Engineer: The target is a Knr4/Smi1-like domain-containing protein from an unclassified Neisseria, or possibly one domain of it: MHYTDRIAKLYALSEDEGCRNEAALAAAEKQAGGALPAALKQYLRRLGGSAAANQSFNRLLAATGYTRDSGDGFLIFCEEYQQAAVWGIRHEDSAAEDPPVYVCYNTAESGGWLLENEKLSAFLWKNALFNGTMEGLRFVANYVGEEPLPPAALQRIAERRQRLDELCDRGADYYTRGDTDAVVVCKNAAGEATGLFVGSQDQECFNELLDIFDSDDDWSYTSYDEENEE

The starting design is a 77-residue minibinder: MEKFSLDEVIELVYRLLKDIKNKKTHRKLKGLVFFAARYEDYDGAREVLADMIEKILEDTSDPDDKAILRFILERLR

The predicted pose of the binder on its target:
């Protein structure tokens, strides 16, 4: 199963939902001033119309048709919600099938591009998972606290979910149970799990995610908290 | 006033997140957890986090939320 179909399953998209036709892809290339990588076009073809996957937190600019030239050799195709960071593809790599992705943080010093992912497809996949946990999915929860996650919570995550090794990095690990949920474990510099972001489009799957902790009160926030405010 | 290490600022955000009243402000601060973990090794990390918090502060109208954001910002800069 192609990873874009896995994302579509996670977001409960029907076969036609979120798709873009070849005319829309050609318009995106015209706006960009040249060819886009095949992996980006493949993603946009299946998922480009999903605001939930592409705009819920990090903004995939390529899906809105507003990619930018960095001025120092990069095509900027994605930005963090508060513009603290942008992600780019080197211009000389834009015709490649699945090129590396770089990140540039908003600082006084320009030109500080750091490798984010060796493959654009891995970046796009982990971004869709993270956006999902940041309210792109209908039901979400998070734990942000002073204490690392209990070993029991980490064990419950790993027992029933596949770790997506190709997506994991120093700052986060990514998990799913058959593409029915998304779990992002944030890590500190020492490798300790310090944050947890989870989500599902399906309420039954989400209730199973809540069992990661012994009590619902252990979560810092759940979607049910907002349902009770009215 | 003591300047906090980057880890201490992140921990401070964790503690104060539950006290933020405005949902939009709360969501923006939640993003700091994920962002900070990926950003920790960058030499400009303090400046970027300060800019993020300052932007949030500019968009925040609730005086209690503003006070929390200023408190964090003072420990960062």
């Amino acid at each position: 199963m192609h990873y874009t179909d896995r994302i579509a399953k996670l977001y409960a998209l029907s076969e036609d939902e979120g798709c873009r036709n070849e005319a829309a892809l050609a318009a995106a290339e015209k706006q960009a001033g040249g060819a886009l990588p095949a992996a980006l076009k493949q993603y946009l073809r299946r998922l480009g119309g999903s605001a939930a996957a592409n705009q819920s937190f990090n903004r995939l600019l390529a899906a809105t048709g507003y990619t930018r030239d960095s001025g120092d050799g990069f095509l900027i195709f994605c930005e963090e919600y508060q513009q603290a960071a942008v992600w780019g593809i080197r211009h000389e790599d834009s015709a490649a099938e699945d090129p590396p992705v770089y990140v540039c943080y908003n600082t006084a010093e320009s030109g500080g591009w750091l490798l984010e992912n060796e493959k654009l497809s891995a970046f796009l996949w982990k971004n869709a998972l993270f956006n999902g946990t940041m309210e792109g999915l209908r039901f979400v929860a998070n734990y942000v606290g002073e204490e690392p996650l209990p070993p029991a919570a980490l064990q419950r995550i790993a027992e029933r979910r596949q770790r997506l090794d190709e997506l994991c990095d120093r700052g986060a690990d990514y998990y799913t149970r058959g593409d029915t949920d998304a779990v992002v474990v944030c890590k500190n510099a020492a490798g300790e799990a310090t944050g947890l972001f989870v989500g599902s489009q399906d309420q039954e799957c989400f209730n199973e995610l809540l069992d990661i902790f012994d009590s619902d009160d252990d979560w810092s926030y759940t979607s049910y908290d907002e349902e009770n405010e009215e | 006033m003591e300047k906090f290490s980057l880890d201490e600022v992140i921990e401070l955000v964790y503690r104060l997140l539950k006290d933020i009243k405005n949902k939009k402000t709360h969501r923006k601060l939640k993003g700091l957890v994920f962002f900070a973990a990926r950003y920790e090794d960058y030499d400009g990390a303090r400046e970027v986090l300060a800019d993020m918090i300052e932007k949030i502060l500019e968009d925040t109208s609730d005086p209690d939320d503003k006070a929390i954001l200023r408190f964090i910002l003072e420990r960062l800069r």

How does it sit?

Analyst: All structures and binding outcomes here are computed, not measured. The binder's second helix lies across the target's strands, with Val33 and Phe34 against target Cys186 and Phe35 against target Tyr105. The first helix meets the target loop from Val144 to Glu146. The third helix and the loop before it reach target Gln82, Ala84 and Thr107.

Engineer: Take Arg15→Met, Lys28→Phe and Tyr42→Arg. On the target, Arg15 forms a salt bridge with Glu146, Lys28 touches Tyr81 and Gln82, and Tyr42 touches Tyr105 and hydrogen-bonds to Thr107. Which way would binding move?

Analyst: Downward, by prediction, so the start remains the reference, the design to beat. The variant has no reliable modelled placement. Losing a salt bridge and an aromatic contact could matter, but no single edit can be blamed.

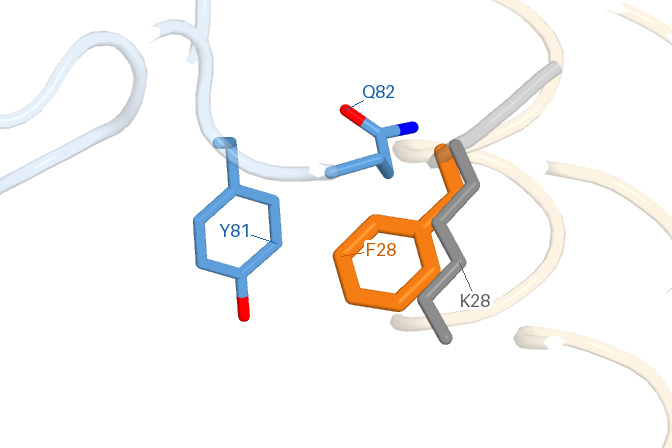
Lys28→Phe near target Tyr81 and Gln82, with the old side chain gray, the new one orange and target residues blue. Only one of the repeated predictions is pictured each time, with dashes for its possible hydrogen bonds; the text goes by what most predictions agree on, which may be fewer bonds.

Engineer: Binder Lys23 rests against target Glu226. Does Lys23→Arg improve the fit?

Analyst: No, predicted binding is about the same, and Lys23 stays. Arginine keeps that contact, touches target Tyr221 and pairs with target Glu135, but these additions bring no clear benefit.

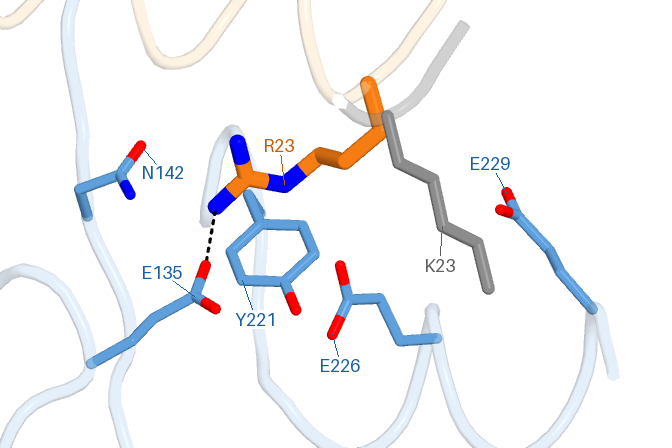
Lys23→Arg with target Glu135, Tyr221 and Glu226.

Engineer: Arg27 touches target Ser56 and Phe57, Ala37's backbone bonds to target Arg170, and Arg38 pairs with target Glu116 and Asp169. Will Arg27→Val, Ala37→Trp and Arg38→Asp let the binder engage more strongly?

Analyst: No, less strongly in the prediction, so all are dropped. The binder finds no dependable position. An aspartate facing acidic residues, or a tryptophan in an alanine's space, could be responsible.

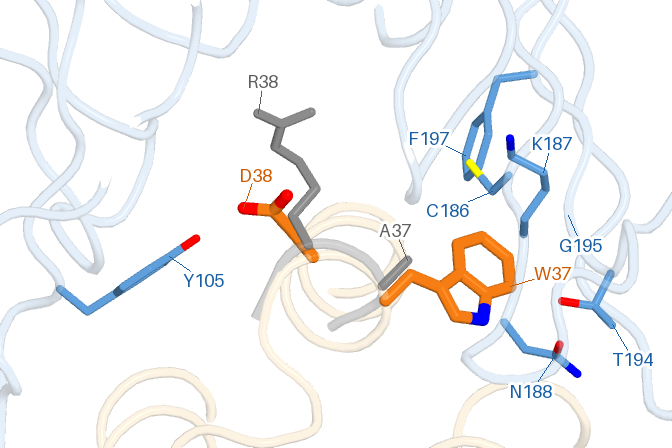
Ala37→Trp and Arg38→Asp, with target Tyr105, Cys186, Asn188 and Phe197.

Engineer: Are Arg27→His and Phe34→Ser likely to hurt? Arg27 has those same contacts, and Phe34 lies against target Phe130 and Cys186.

Analyst: No, the predicted interaction barely changes, and the reference stands. Histidine keeps the old contacts and adds target Tyr81 and Met134, while serine retains only Phe130. A gain may be offsetting a loss.

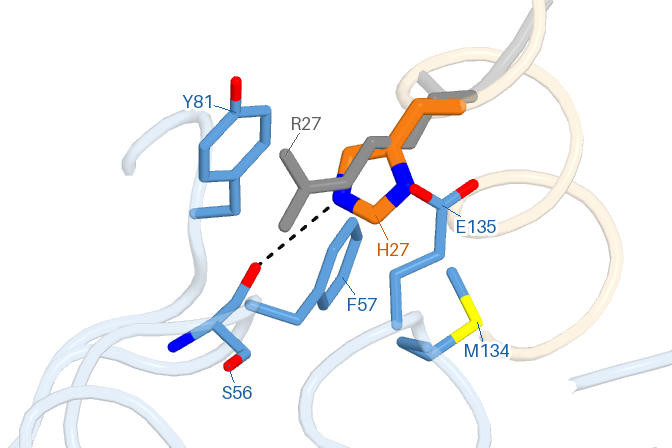
Arg27→His with target Ser56, Phe57, Tyr81 and Met134.

Engineer: Binder Lys18 has no lasting contact with the target. Weaker or stronger with Lys18→Arg?

Analyst: Neither, as modelled, so Lys18 stays. Arginine finds no lasting partner either, which probably explains it.

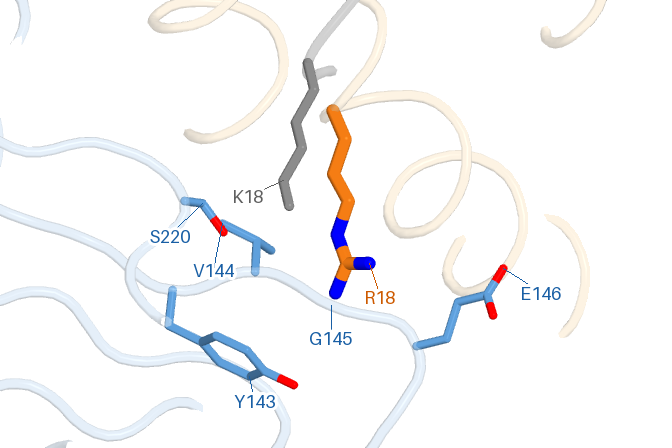
Lys18→Arg near target Val144, Gly145 and Glu146.

Engineer: Binder Arg15 makes the salt bridge to target Glu146. Rate Arg15→Lys: helps, hurts or neutral?

Analyst: It is predicted to help, and this variant becomes the reference. Lysine keeps the salt bridge, so the local contacts don't explain the gain. Elsewhere, binder Arg27 pairs with target Glu135 and binder Tyr42 reaches target Leu114, though some other packing is lost.

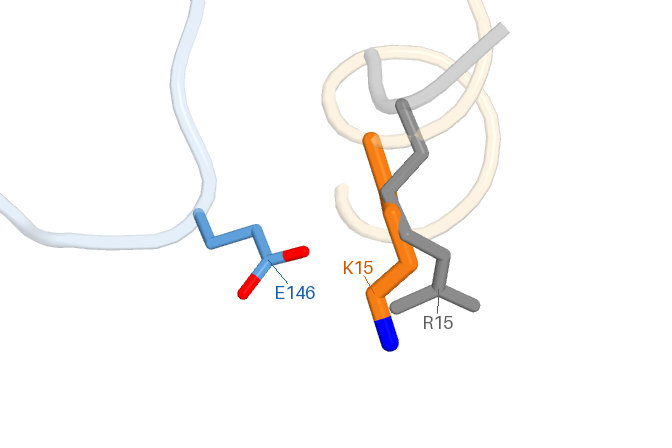
Arg15→Lys with target Glu146.

Engineer: Lys28 packs against target Gln82 and bonds to it through the backbone. Phe35 covers target Ala84, Ala85 and Tyr105. Where would binding go with Lys28→Ser and Phe35→Ile?

Analyst: Down, in the prediction, so neither is kept. Serine preserves only the backbone bond, and isoleucine touches target Glu80 instead of the ring's partners. That patch may need a broad aromatic face, although the edits aren't separated.

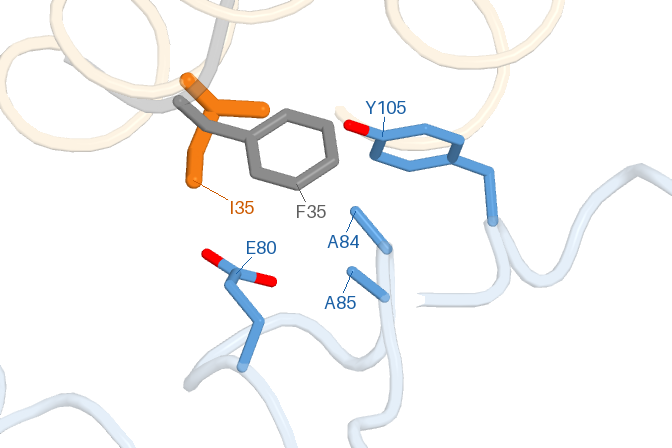
Phe35→Ile with target Glu80, Ala84, Ala85 and Tyr105.

Engineer: On the target, Tyr14 lies on Val144, Gly145 and Thr194, and Tyr39 on Tyr105. Arg27 now touches Ser56, Phe57, Tyr81, Met134 and Glu135. Do Tyr14→Arg, Arg27→Lys and Tyr39→Asn improve the fit?

Analyst: Yes, computed binding improves, and all three enter the reference. Arg14 and Asn39 keep the tyrosines' packing while adding hydrogen bonds to target Thr194 and Tyr105, respectively. Lys27 stays on target Ser56, Phe57 and Met134 but loses the Glu135 salt bridge. The new hydrogen bonds are a plausible cause, but the credit belongs to the set.

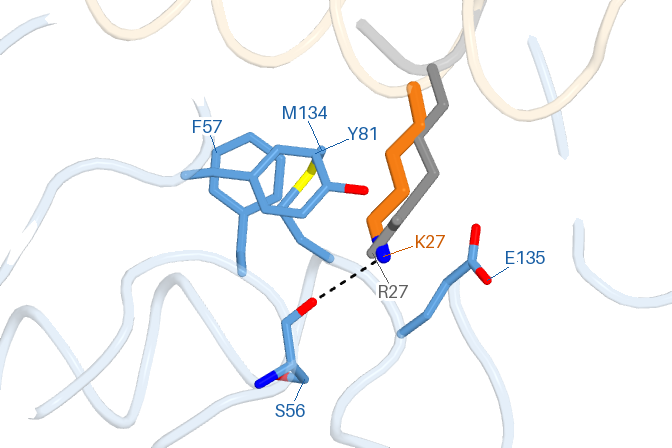
Arg27→Lys with target Ser56, Phe57, Tyr81, Met134 and Glu135.

Engineer: Binder Lys30 leans on target Asn142. Will Lys30→Ala make the binder engage more strongly?

Analyst: Yes, the model expects so, and Ala30 is carried forward. It only grazes target Asn142, Val144 and Phe197, while binder Lys27 gains a salt bridge to target Glu135. Lys30 pairs with that glutamate in the starting design, so removing it may leave room for Lys27.

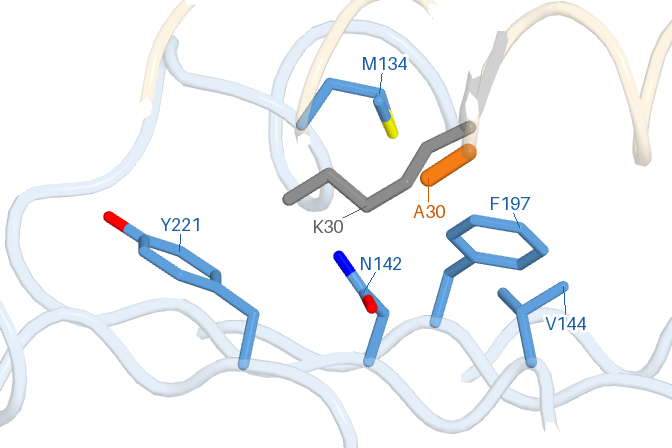
Lys30→Ala with target Asn142, Val144 and Phe197.

Engineer: Binder Glu47 touches target Thr107. Is Glu47→Asp likely to hurt?

Analyst: No, predicted binding holds about level, and Glu47 stays. Aspartate has the same charge and still reaches Thr107, so little seems to change.

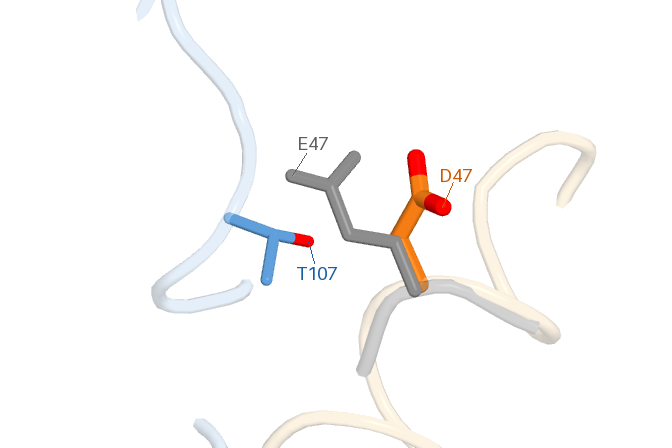
Glu47→Asp with target Thr107.

Engineer: Binder Leu17 and Val33 both contact target Val144. Weaker or stronger with Leu17→Ile and Val33→Tyr?

Analyst: Stronger, by prediction, giving a new reference. Both still touch Val144, and Tyr33 also reaches target Cys186 and hydrogen-bonds to target Thr194. A ring with a polar tip seems suited to this nonpolar patch with a polar edge, though Ile17 may contribute too.

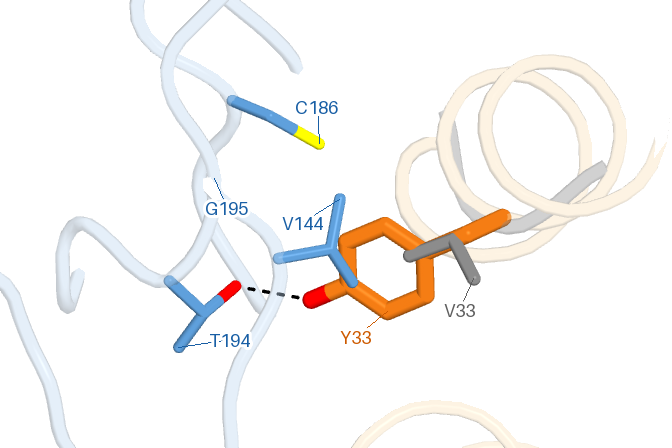
Val33→Tyr with target Val144, Cys186, Thr194 and Gly195.

Engineer: On the target, Lys15 touches Glu146, Glu47 hydrogen-bonds to Thr107, and Phe34 nestles among Phe130, Ala172, Val184, Cys186 and Phe197. How do Lys15→Arg, Phe34→Leu and Glu47→Asp rate?

Analyst: They hurt predicted binding and are discarded. Arg15 still touches Glu146, Asp47 hardly reaches Thr107, and Leu34 keeps only the two phenylalanines. A less well filled pocket could matter, but serine at 34 is tolerated in the earlier pairing, and this variant also undoes the favorable Arg15→Lys.

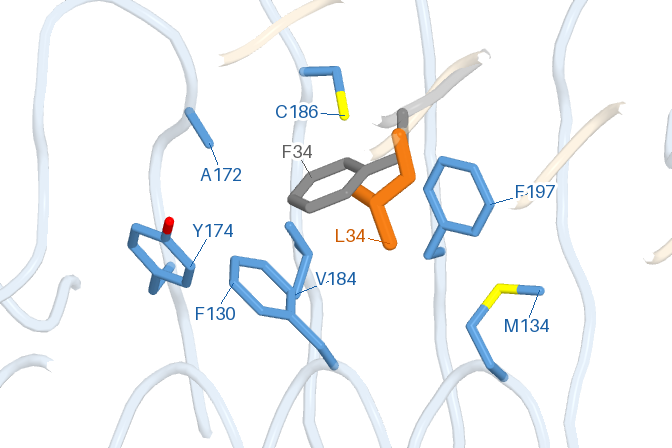
Phe34→Leu with target Phe130, Ala172, Val184, Cys186 and Phe197.

Engineer: Binder Met52 lies against target Gln82 and Ala84. Which direction would Met52→Lys move binding?

Analyst: The prediction points downward, so Met52 stays. Lysine keeps those contacts, touches target Gln83 and bonds to Gln82's backbone, while binder Tyr33 loses target Cys186 and binder Phe35 loses target Glu80. Those losses may matter, as may bringing a charge into the interface without an acidic partner.

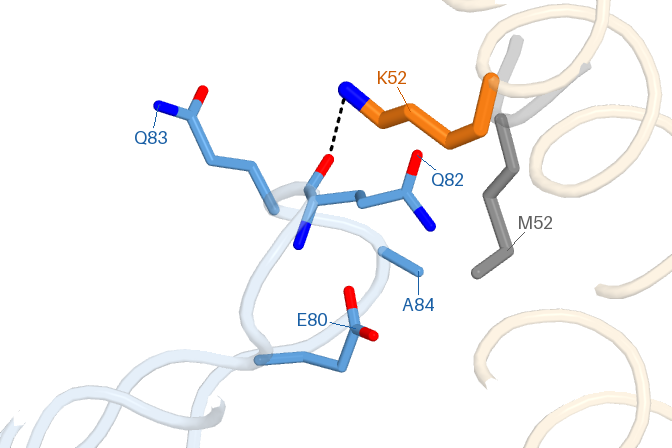
Met52→Lys with target Glu80, Gln82, Gln83 and Ala84.

Engineer: Binder Arg38 forms a salt bridge with target Glu116, and binder Glu40 with target Arg170. Do Arg38→Thr and Glu40→Lys improve the fit?

Analyst: Yes, modelled binding improves, and both join the reference. Both salt bridges disappear: Thr38 sits on target Gly171, and Lys40 just brushes target Asn188 and Ala189. Binder Tyr33 gains target Gly195 and Phe197, so the helix may seat better, but neither edit is isolated.

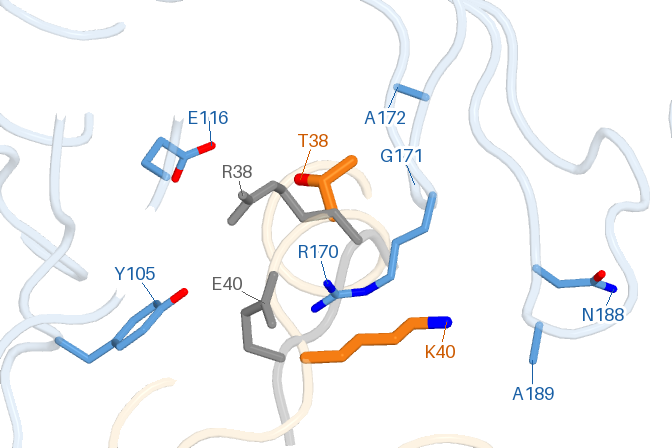
Arg38→Thr and Glu40→Lys, with target Glu116, Arg170, Gly171, Asn188 and Ala189.

Engineer: Binder Tyr33 now covers target Val144, Cys186, Gly195 and Phe197 and hydrogen-bonds to target Thr194. Will Tyr33→Trp engage more strongly?

Analyst: No, less strongly as computed, and tyrosine is retained. Tryptophan touches the same residues but loses the hydrogen bond. That suggests the hydroxyl matters, or that the larger ring fits less well.

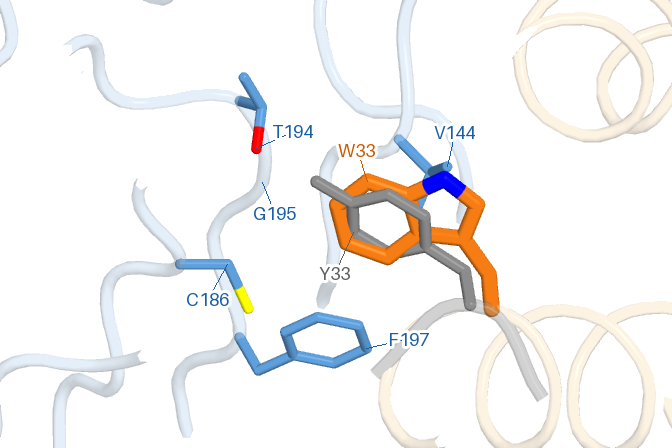
Tyr33→Trp with target Val144, Cys186, Thr194, Gly195 and Phe197.

Engineer: Binder Thr38 rests on target Gly171. Is Thr38→Leu likely to hurt?

Analyst: Yes, it is predicted to, so Thr38 stays. Leucine still touches Gly171, but hydrogen bonds from binder Gly44 to target Glu109 and from binder Glu47 to target Thr107 are lost. The bulkier side chain may nudge the binder out of position.

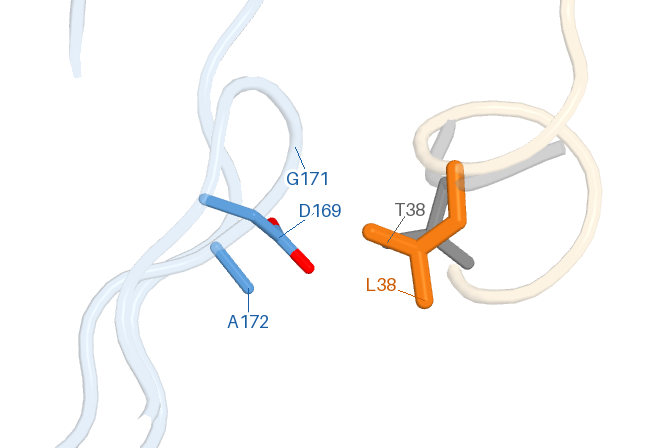
Thr38→Leu with target Asp169, Gly171 and Ala172.

Engineer: Lys28's backbone bonds to target Gln82, and Met52 lies against target Gln82 and Ala84. Weaker or stronger with Lys28→Gln and Met52→Lys?

Analyst: Neither, in the prediction, so the reference stands. Gln28 only skims target Tyr81 and Gln82. Lys52 hydrogen-bonds to Gln82 and this time forms a salt bridge with target Glu80. That partner may be why lysine is tolerated here, though the companion edit and the reference also differ.

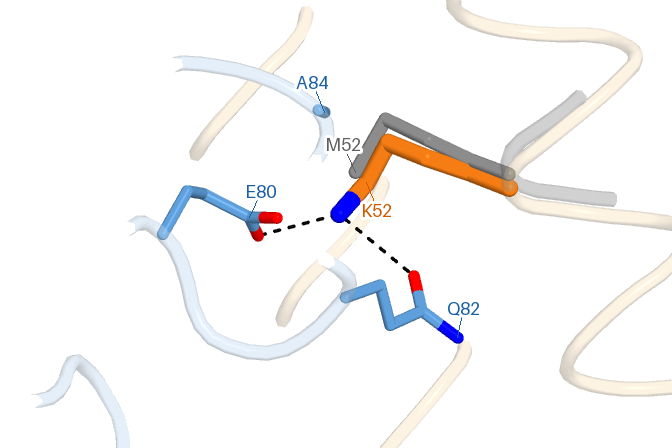
Met52→Lys with target Glu80, Gln82 and Ala84.

Engineer: Which design is best overall?

Analyst: The one carrying Tyr14→Arg, Arg15→Lys, Leu17→Ile, Arg27→Lys, Lys30→Ala, Val33→Tyr, Arg38→Thr, Tyr39→Asn and Glu40→Lys. It is predicted to bind far better than the start, with a confidently modelled interface.

Its sequence is: MEKFSLDEVIELVRKLIKDIKNKKTHKKLAGLYFFAATNKDYDGAREVLADMIEKILEDTSDPDDKAILRFILERLR

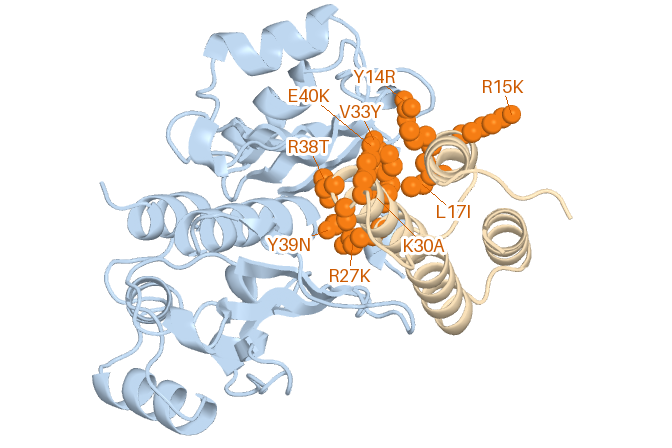
The final complex, with the target pale blue, the binder pale orange and side chains that differ from the start as orange spheres.

Engineer: What does this target want from a binder?

Analyst: The predictions favor an aromatic center on the second helix. Tyr33 covers target Val144, Cys186 and Phe197 and hydrogen-bonds to Thr194. Phe34 sits against target Phe130 and Val184, and Phe35 against target Ala84, Ala85 and Tyr105, though the evidence for both comes from combined edits and is mixed for Phe34. Nearby, they favor compact side chains: alanine at 30 and threonine at 38.

Around that center, the favored design puts Arg14 and Lys15 at the target's Glu146 loop, Ile17 on target Val144, Lys27 with target Glu135 and Asn39 on target Tyr105. On the third helix, Glu47 bonds to target Thr107, and Met52 packs against target Gln82 and Ala84.

The predictions argue against tryptophan at 33, leucine at 38 and lysine at 52 without an acidic partner, and more tentatively against replacing the ring at 35. Salt bridges alone are a poor guide here: adding one at 23 changes little, while predicted binding improves with the edits that remove those at 38 and 40.